A tryptophan on a β-strand is the most distinctive residue of this site on a MoaD/ThiS family protein from Alphaproteobacteria. The binder was a helical miniprotein of 65 residues. Each structure and each verdict on binding below came from computation, with nothing measured.

Target sequence: MVKVVLWGALTHATNGEAELDLDVRTVKELLTRLETDYPALAPQLKKGVSVAIDGQIYRDAWFAPIPEGAEVFVLPRMVGG

Starting binder: PFSIEELEEFAKLLIKEYKKAKSKGSSDDLIRSMKKFAKHLLKLLKNMGSDNEELIKALEEVIND

Folding the sequences together gives this model.
């Protein structure tokens, strides 16, 4: 299981649930599971989110592994680009 | 690659989320993970030459809290 914490405006799409426990092993699996479990996240996920895995920030790293027991922060796109 | 502006926005969000987590009494594991992220952001911002001294100081305060 991986602890996933949604930051900022992302929690609007989860009705305020910020902390999730998910059985995922890559960033692609994580984002796919989030979209499946919370379809309202899809617009923000499509814009591109960043993930911090055990403190290190990544963007566009679909195949990056997520270690078992890791904590992952999911950050919304912050700049208007 | 992340721009300085993107990293500064991540840092601002981290500081906001950290204060929220502390006020809610969030777990030590979550707080520790936020400090790890703060350390990483601080290193990136310094390496890229950020001149936002208020933000750098705020990150250092999170790390050392």
């Amino acid at each position: 299981m991986v602890k996933v914490v949604l930051w900022g405006a992302l929690t609007h799409a989860t009705n305020g649930e910020a902390e999730l426990d998910l059985d995922v092993r890559t960033v692609k699996e994580l984002l796919t599971r989030l979209e499946t479990d919370y379809p309202a996240l899809a617009p923000q996920l499509k814009k591109g989110v960043s993930v911090a895995i055990d403190g290190q920030i990544y963007r566009d790293a679909w195949f990056a592994p997520i270690p078992e027991g890791a904590e992952v922060f999911v950050l919304p796109r912050m700049v208007g680009g | 690659p992340f721009s300085i502006e993107e990293l500064e926005e991540f840092a601002k969000l981290l500081i906001k989320e950290y204060k929220k987590a502390k006020s809610k009494g969030s777990s030590d594991d979550l707080i520790r993970s936020m400090k790890k992220f703060a350390k990483h952001l601080l290193k990136l911002l310094k390496n890229m030459g950020s001149d936002n001294e208020e933000l750098i100081k705020a990150l250092e305060e999170v790390i050392n809290d």

At the start, the binder's first helix laid F10, L13, L14 and E17 across the target's W7, L75 and their neighbors, while its second brought L30, M34 and F37 against the target's F73. Each candidate was compared with the baseline, the best design up to that point.

## Candidate 1: P1S+F10H

With P1S+F10H, the modelled interface improved. At the binder's N-terminus, serine kept proline's backbone hydrogen bond to the target's R59. In the first helix, histidine gave up phenylalanine's contact with the target's M78, stayed against I57 and L75, and formed a hydrogen bond to S50. A polar ring plausibly suits a hydroxyl bordering a hydrophobic patch, although neither replacement was tested alone. Both entered the baseline.

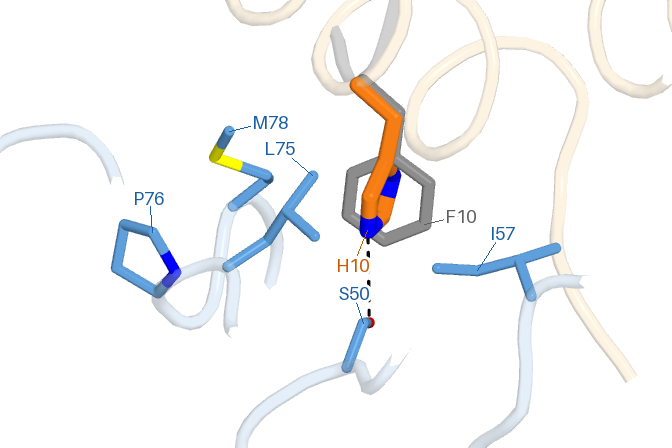
F10H beside the target's S50, I57, L75 and M78, with the old side chain gray, the new one orange and target residues blue. These views use one predicted model apiece and draw its polar contacts as dashes; some don't hold up in repeat predictions, and the text doesn't count them.

## Candidate 2: D29R

D29R was predicted to be tolerated, with no real gain. The aspartate, in the binder's second helix, had only grazed the target's E71, whereas arginine lay against it and formed a salt bridge. Such a pair may earn little when water competes for both charges. The baseline stood.

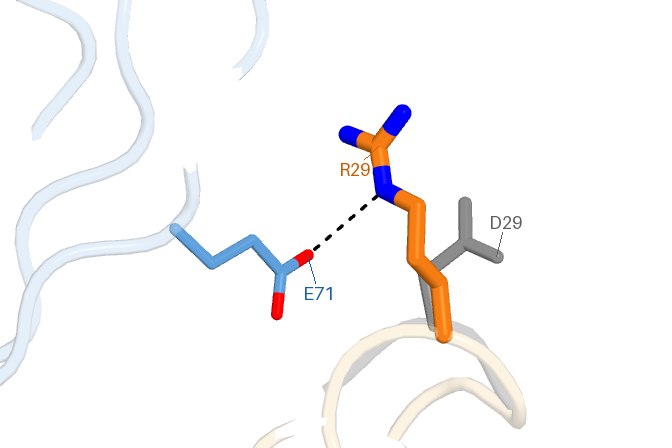
D29R next to the target's E71.

## Candidate 3: E6L+E9L

Predicted affinity was lower for E6L+E9L, which was dropped. Both positions lie in the first helix. The binder's L9 touched the target's M78 as glutamate had, and L6 met M78, V79 and G80 but could not keep the salt bridge to R59. That lost charge pair is the likelier cost, though the two replacements cannot be separated.

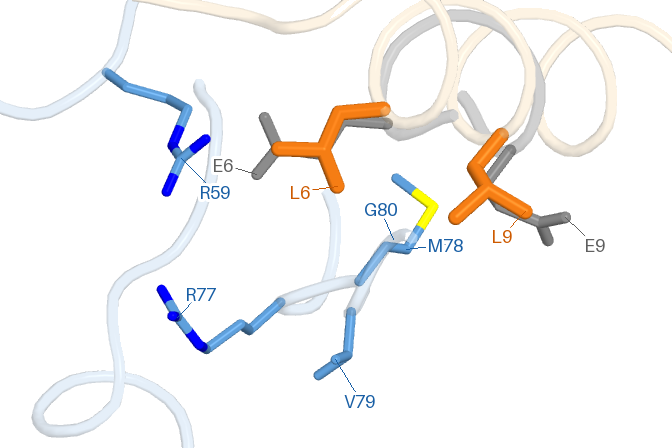
E6L+E9L among the target's R59, R77, M78, V79 and G80.

## Candidate 4: D29E

D29E left the ranking essentially unchanged and was not kept. The longer side chain brought a negative charge close to the target's E71. Since neither attraction nor repulsion had registered here, binder position 29 appeared to be peripheral.

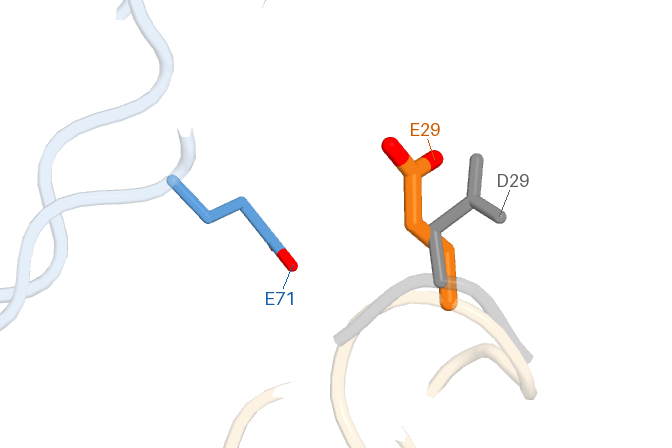
D29E near the target's E71.

## Candidate 5: M34F+F37I

The modelled interface deteriorated with M34F+F37I, and the baseline stayed. In the second helix, F34 met the target's W7 and F73 just as methionine had. Isoleucine at 37 no longer reached the target's I57 or L75, and the binder's L13 lost L75 and M78, although its H40 and L41 picked up I57. The β-branched isoleucine may have fitted poorly, or the new ring at 34 may have displaced its neighbors.

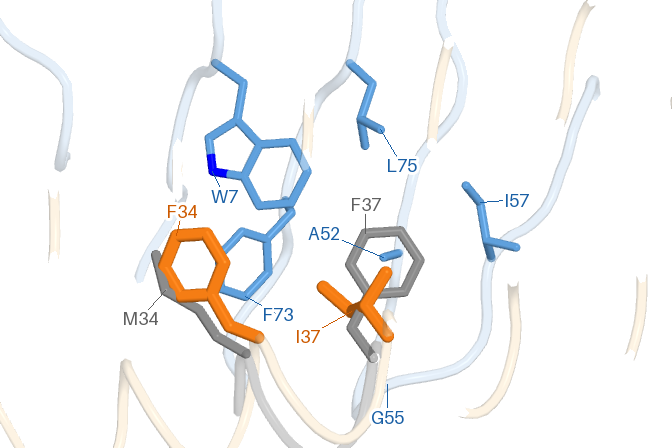
M34F+F37I against the target's W7, A52, G55, I57, F73 and L75.

## Candidate 6: L13I

L13I ranked worse and was set aside. Leucine, in the middle of the first helix, had nestled among the target's W7, L75, P76 and M78. Isoleucine lost M78, and the binder's E6 lost the target's V79. The two side chains are isomers, so the result suggested sensitivity to shape, with branching near the backbone a poorer fit.

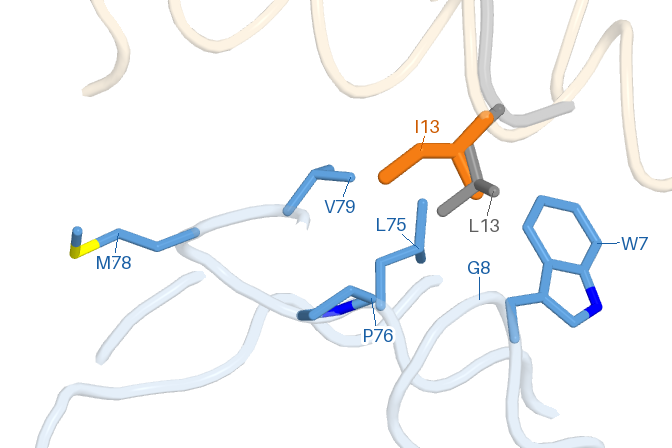
L13I with the target's W7, L75, P76 and M78.

## Candidate 7: L13Y

L13Y was predicted to diminish binding greatly. Tyrosine retained all of leucine's partners and even added a hydrogen bond to the backbone of the target's G8. Elsewhere, however, the binder's E6, H10 and K36 lost the target's V79, L75 and D54, respectively. The ring probably wedged the surfaces apart, and leucine was retained.

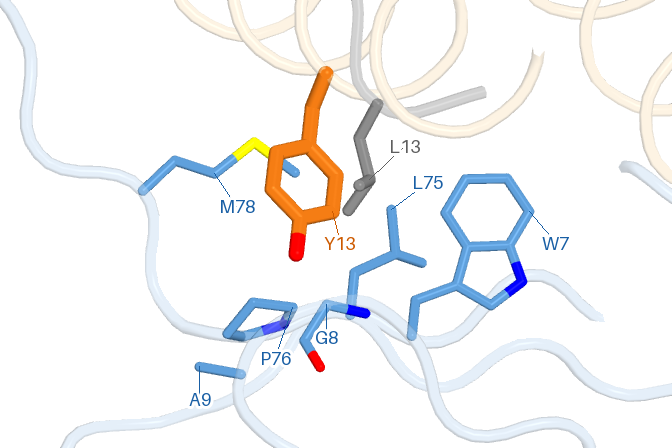
L13Y beside the target's W7, G8, L75, P76 and M78.

## Candidate 8: L13W

Predicted affinity fell steeply with L13W, which was discarded. The indole touched the target's W7, G8 and P76 but left L75 and M78, and the binder's E6 and K36 again lost contacts. Taken with isoleucine and tyrosine, this implied a recess with room for leucine's shape and little else.

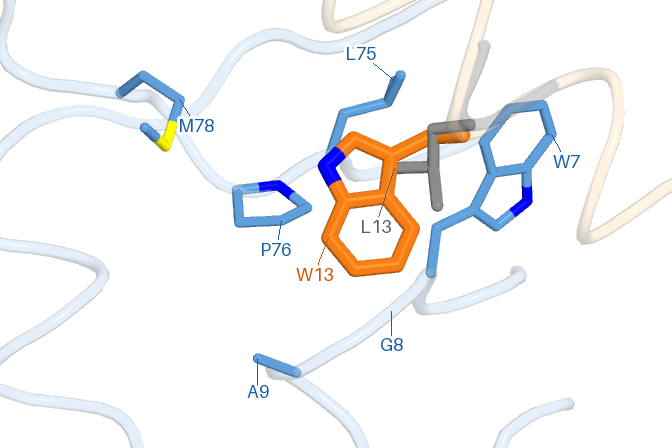
L13W near the target's W7, G8, L75, P76 and M78.

## Candidate 9: F2L+M34K

F2L+M34K ranked far worse and was not adopted. The complex could not be modelled reliably, so only the old contacts offered clues. In the binder's N-terminal loop, F2 had covered the target's I57, Y58 and R59, while M34 had rested on W7 and F73. Burying a lysine against those aromatic rings could be costly, but the smaller side chain at 2 might also have contributed.

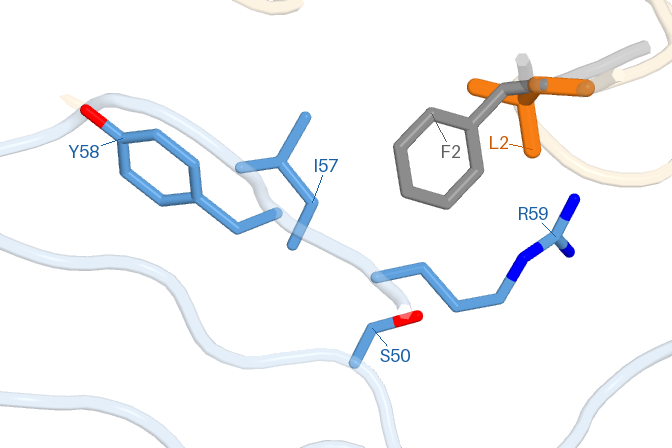
F2L, laid onto the earlier design's pose, with the target's S50, I57, Y58 and R59.

## Candidate 10: E9F+F37V

E9F+F37V was predicted to be severely damaging, leaving the baseline in place. No trustworthy binding arrangement emerged. The binder's E9 had touched only the target's M78, whereas F37 had spanned W7, A52, G55, I57, F73 and L75. Valine would probably underfill that central space, though a role for the new phenylalanine could not be excluded.

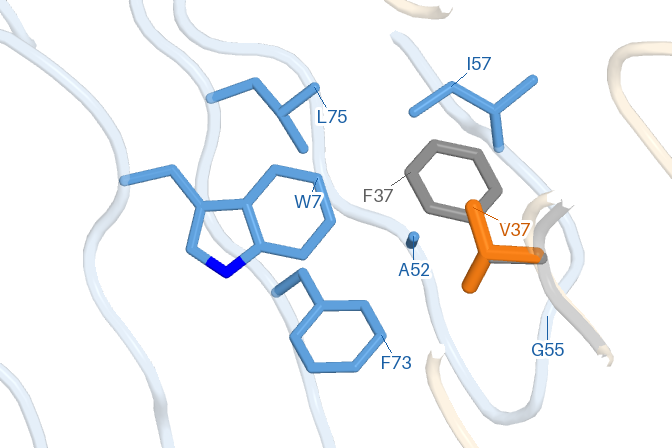
F37V, laid onto the earlier design's pose, with the target's W7, A52, G55, I57, F73 and L75.

## Candidate 11: L30M+H40L

L30M+H40L was predicted to diminish binding and was dropped. The binder shifted on the target, with position 30 in the second helix moving from the target's F73 to T11. Leucine at 40 lost histidine's hydrogen bond to the target's G55 backbone and settled against A52, G55 and F73. The binder's H10 also traded its bond to the target's S50 for one to the P76 backbone. Either replacement could have prompted the move.

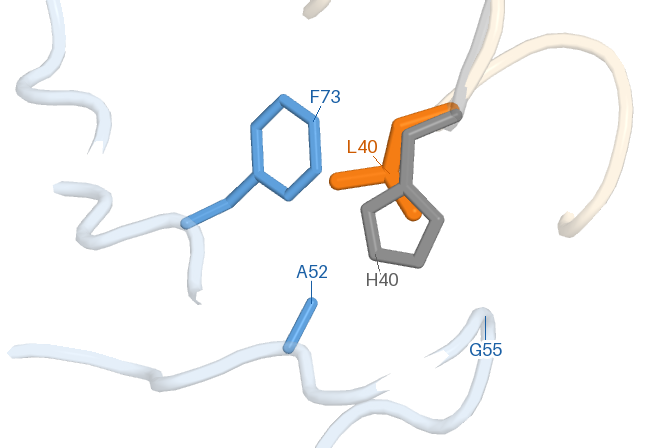
H40L, with the old binder laid onto the new pose, beside the target's A52, G55 and F73.

## Candidate 12: D29R+F37L

D29R+F37L was predicted to boost binding and became the baseline. The binder's R29 paired with the target's E71 and hydrogen-bonded to the G69 backbone. L37 kept the target's W7, A52, G55 and I57 while releasing F73 and L75, and the binder's H40 and L41 reached I57. D29R alone had been neutral, which pointed to F37L or to the combination. Leucine may let the helix settle closer, with more reach than valine and without isoleucine's β-branch.

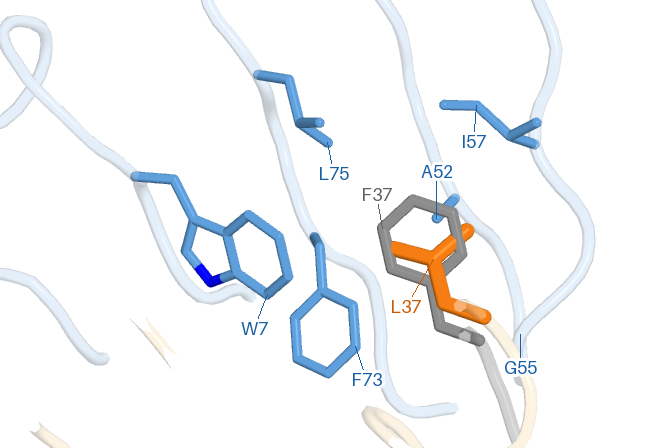
F37L among the target's W7, A52, G55, I57, F73 and L75.

## Candidate 13: E6Y

The modelled interface deteriorated sharply with E6Y, so glutamate stayed. In this baseline, the binder's E6 formed salt bridges with the target's R59 and R77. Tyrosine exchanged them for a hydrogen bond to S50, and the binder's H10 and S33 lost the target's I57 and E71, respectively. As with leucine earlier, a neutral side chain seemed a poor substitute for an acid beside these arginines.

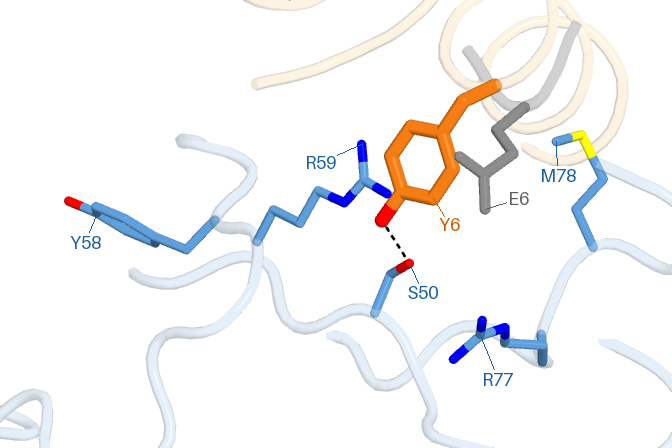
E6Y near the target's S50, R59 and R77.

## Candidate 14: S33G

S33G was predicted to be advantageous and was carried forward. Serine, in the second helix, had leaned on the target's E71 and F73 and hydrogen-bonded to E71, while glycine hardly met either. The binder's R29 also lost its salt bridge, but its L30 gained the target's V5 and its E6 regained V79. The contacts do not fully explain the gain; removing the side chain may have let the helix sit closer to the sheet.

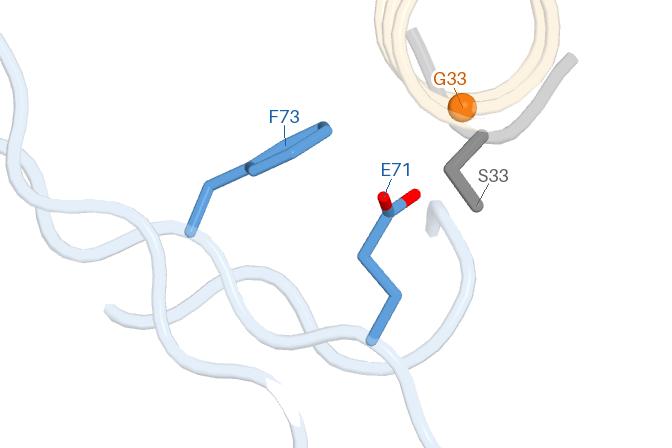
S33G facing the target's E71 and F73.

## Candidate 15: E9K+H10F

E9K+H10F ranked worse and was not kept. The binder's K9 still touched the target's M78 and added a hydrogen bond to the V79 backbone. Phenylalanine at 10 regained M78 but gave up the hydrogen bond to S50, while the binder's F2 and L13 lost the target's S50 and L75, respectively. This fitted a preference for histidine, though the charge reversal at 9 may have shared the blame.

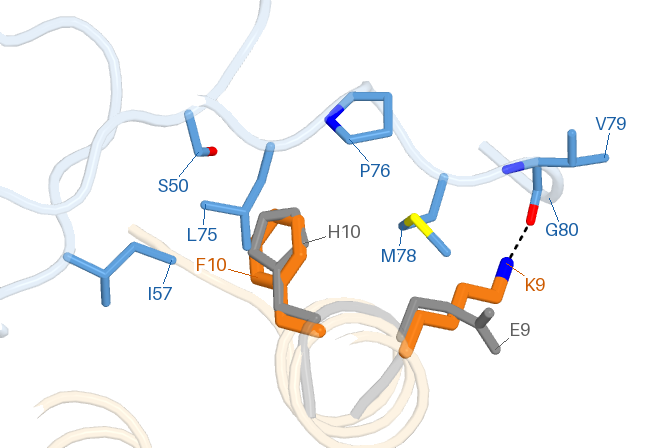
E9K+H10F with the target's S50, I57, L75, M78 and V79.

## Candidate 16: H10M+E17L

Predicted affinity was much lower with H10M+E17L, and the baseline held. Both new side chains kept hydrophobic contacts, M10 with the target's I57 and L75, and L17 with W7. Neither could make its predecessor's hydrogen bond, to the target's S50 and G8 backbone respectively, and the binder's M34 lost W7. Removing both polar anchors probably loosened the first helix, in unknown proportions.

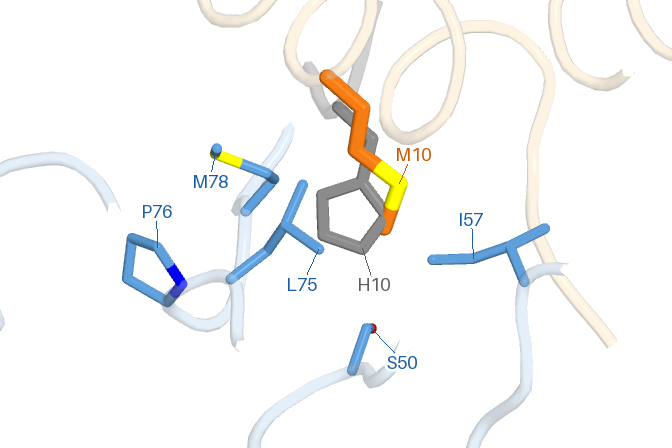
H10M beside the target's S50, I57 and L75.

## What the predictions favored

The best design was candidate 14, carrying P1S+F10H+D29R+S33G+F37L. It ranked far better than the start, and its interface was predicted with confidence.

Final binder: SFSIEELEEHAKLLIKEYKKAKSKGSSDRLIRGMKKLAKHLLKLLKNMGSDNEELIKALEEVIND

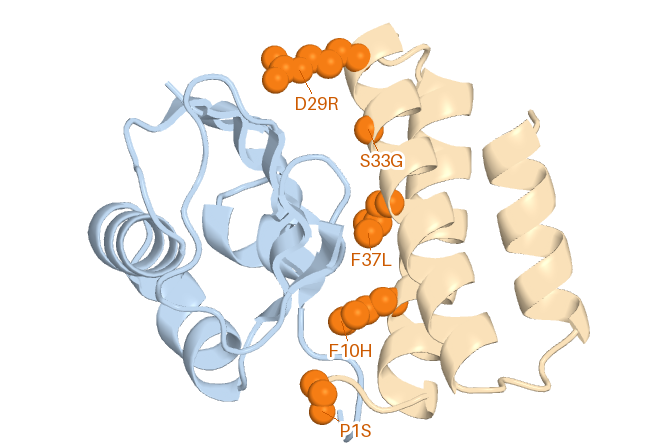
The final complex, with the target pale blue, the binder pale orange and side chains that differ from the start as orange spheres.

The predictions favored covering the target's W7, I57, F73 and L75 with closely fitted hydrophobic side chains, including the binder's L13, M34 and L37. Leucine at 13 had the clearest support, since isoleucine and larger aromatics each did worse. Glycine was preferred to serine at 33, opposite the target's F73.

Around that core, they favored an acid at binder position 6 for the target's R59 and R77. Evidence from paired replacements also supported histidine at 10 for the target's S50, glutamate at 17 for its G8 backbone, and keeping the binder's F2, L30 and H40. Charge at 29 mattered little on its own.

The changes to avoid were extra bulk at binder position 13, trading the polar anchors for hydrophobic side chains and, less certainly, lysine at 34 or β-branched residues at 37.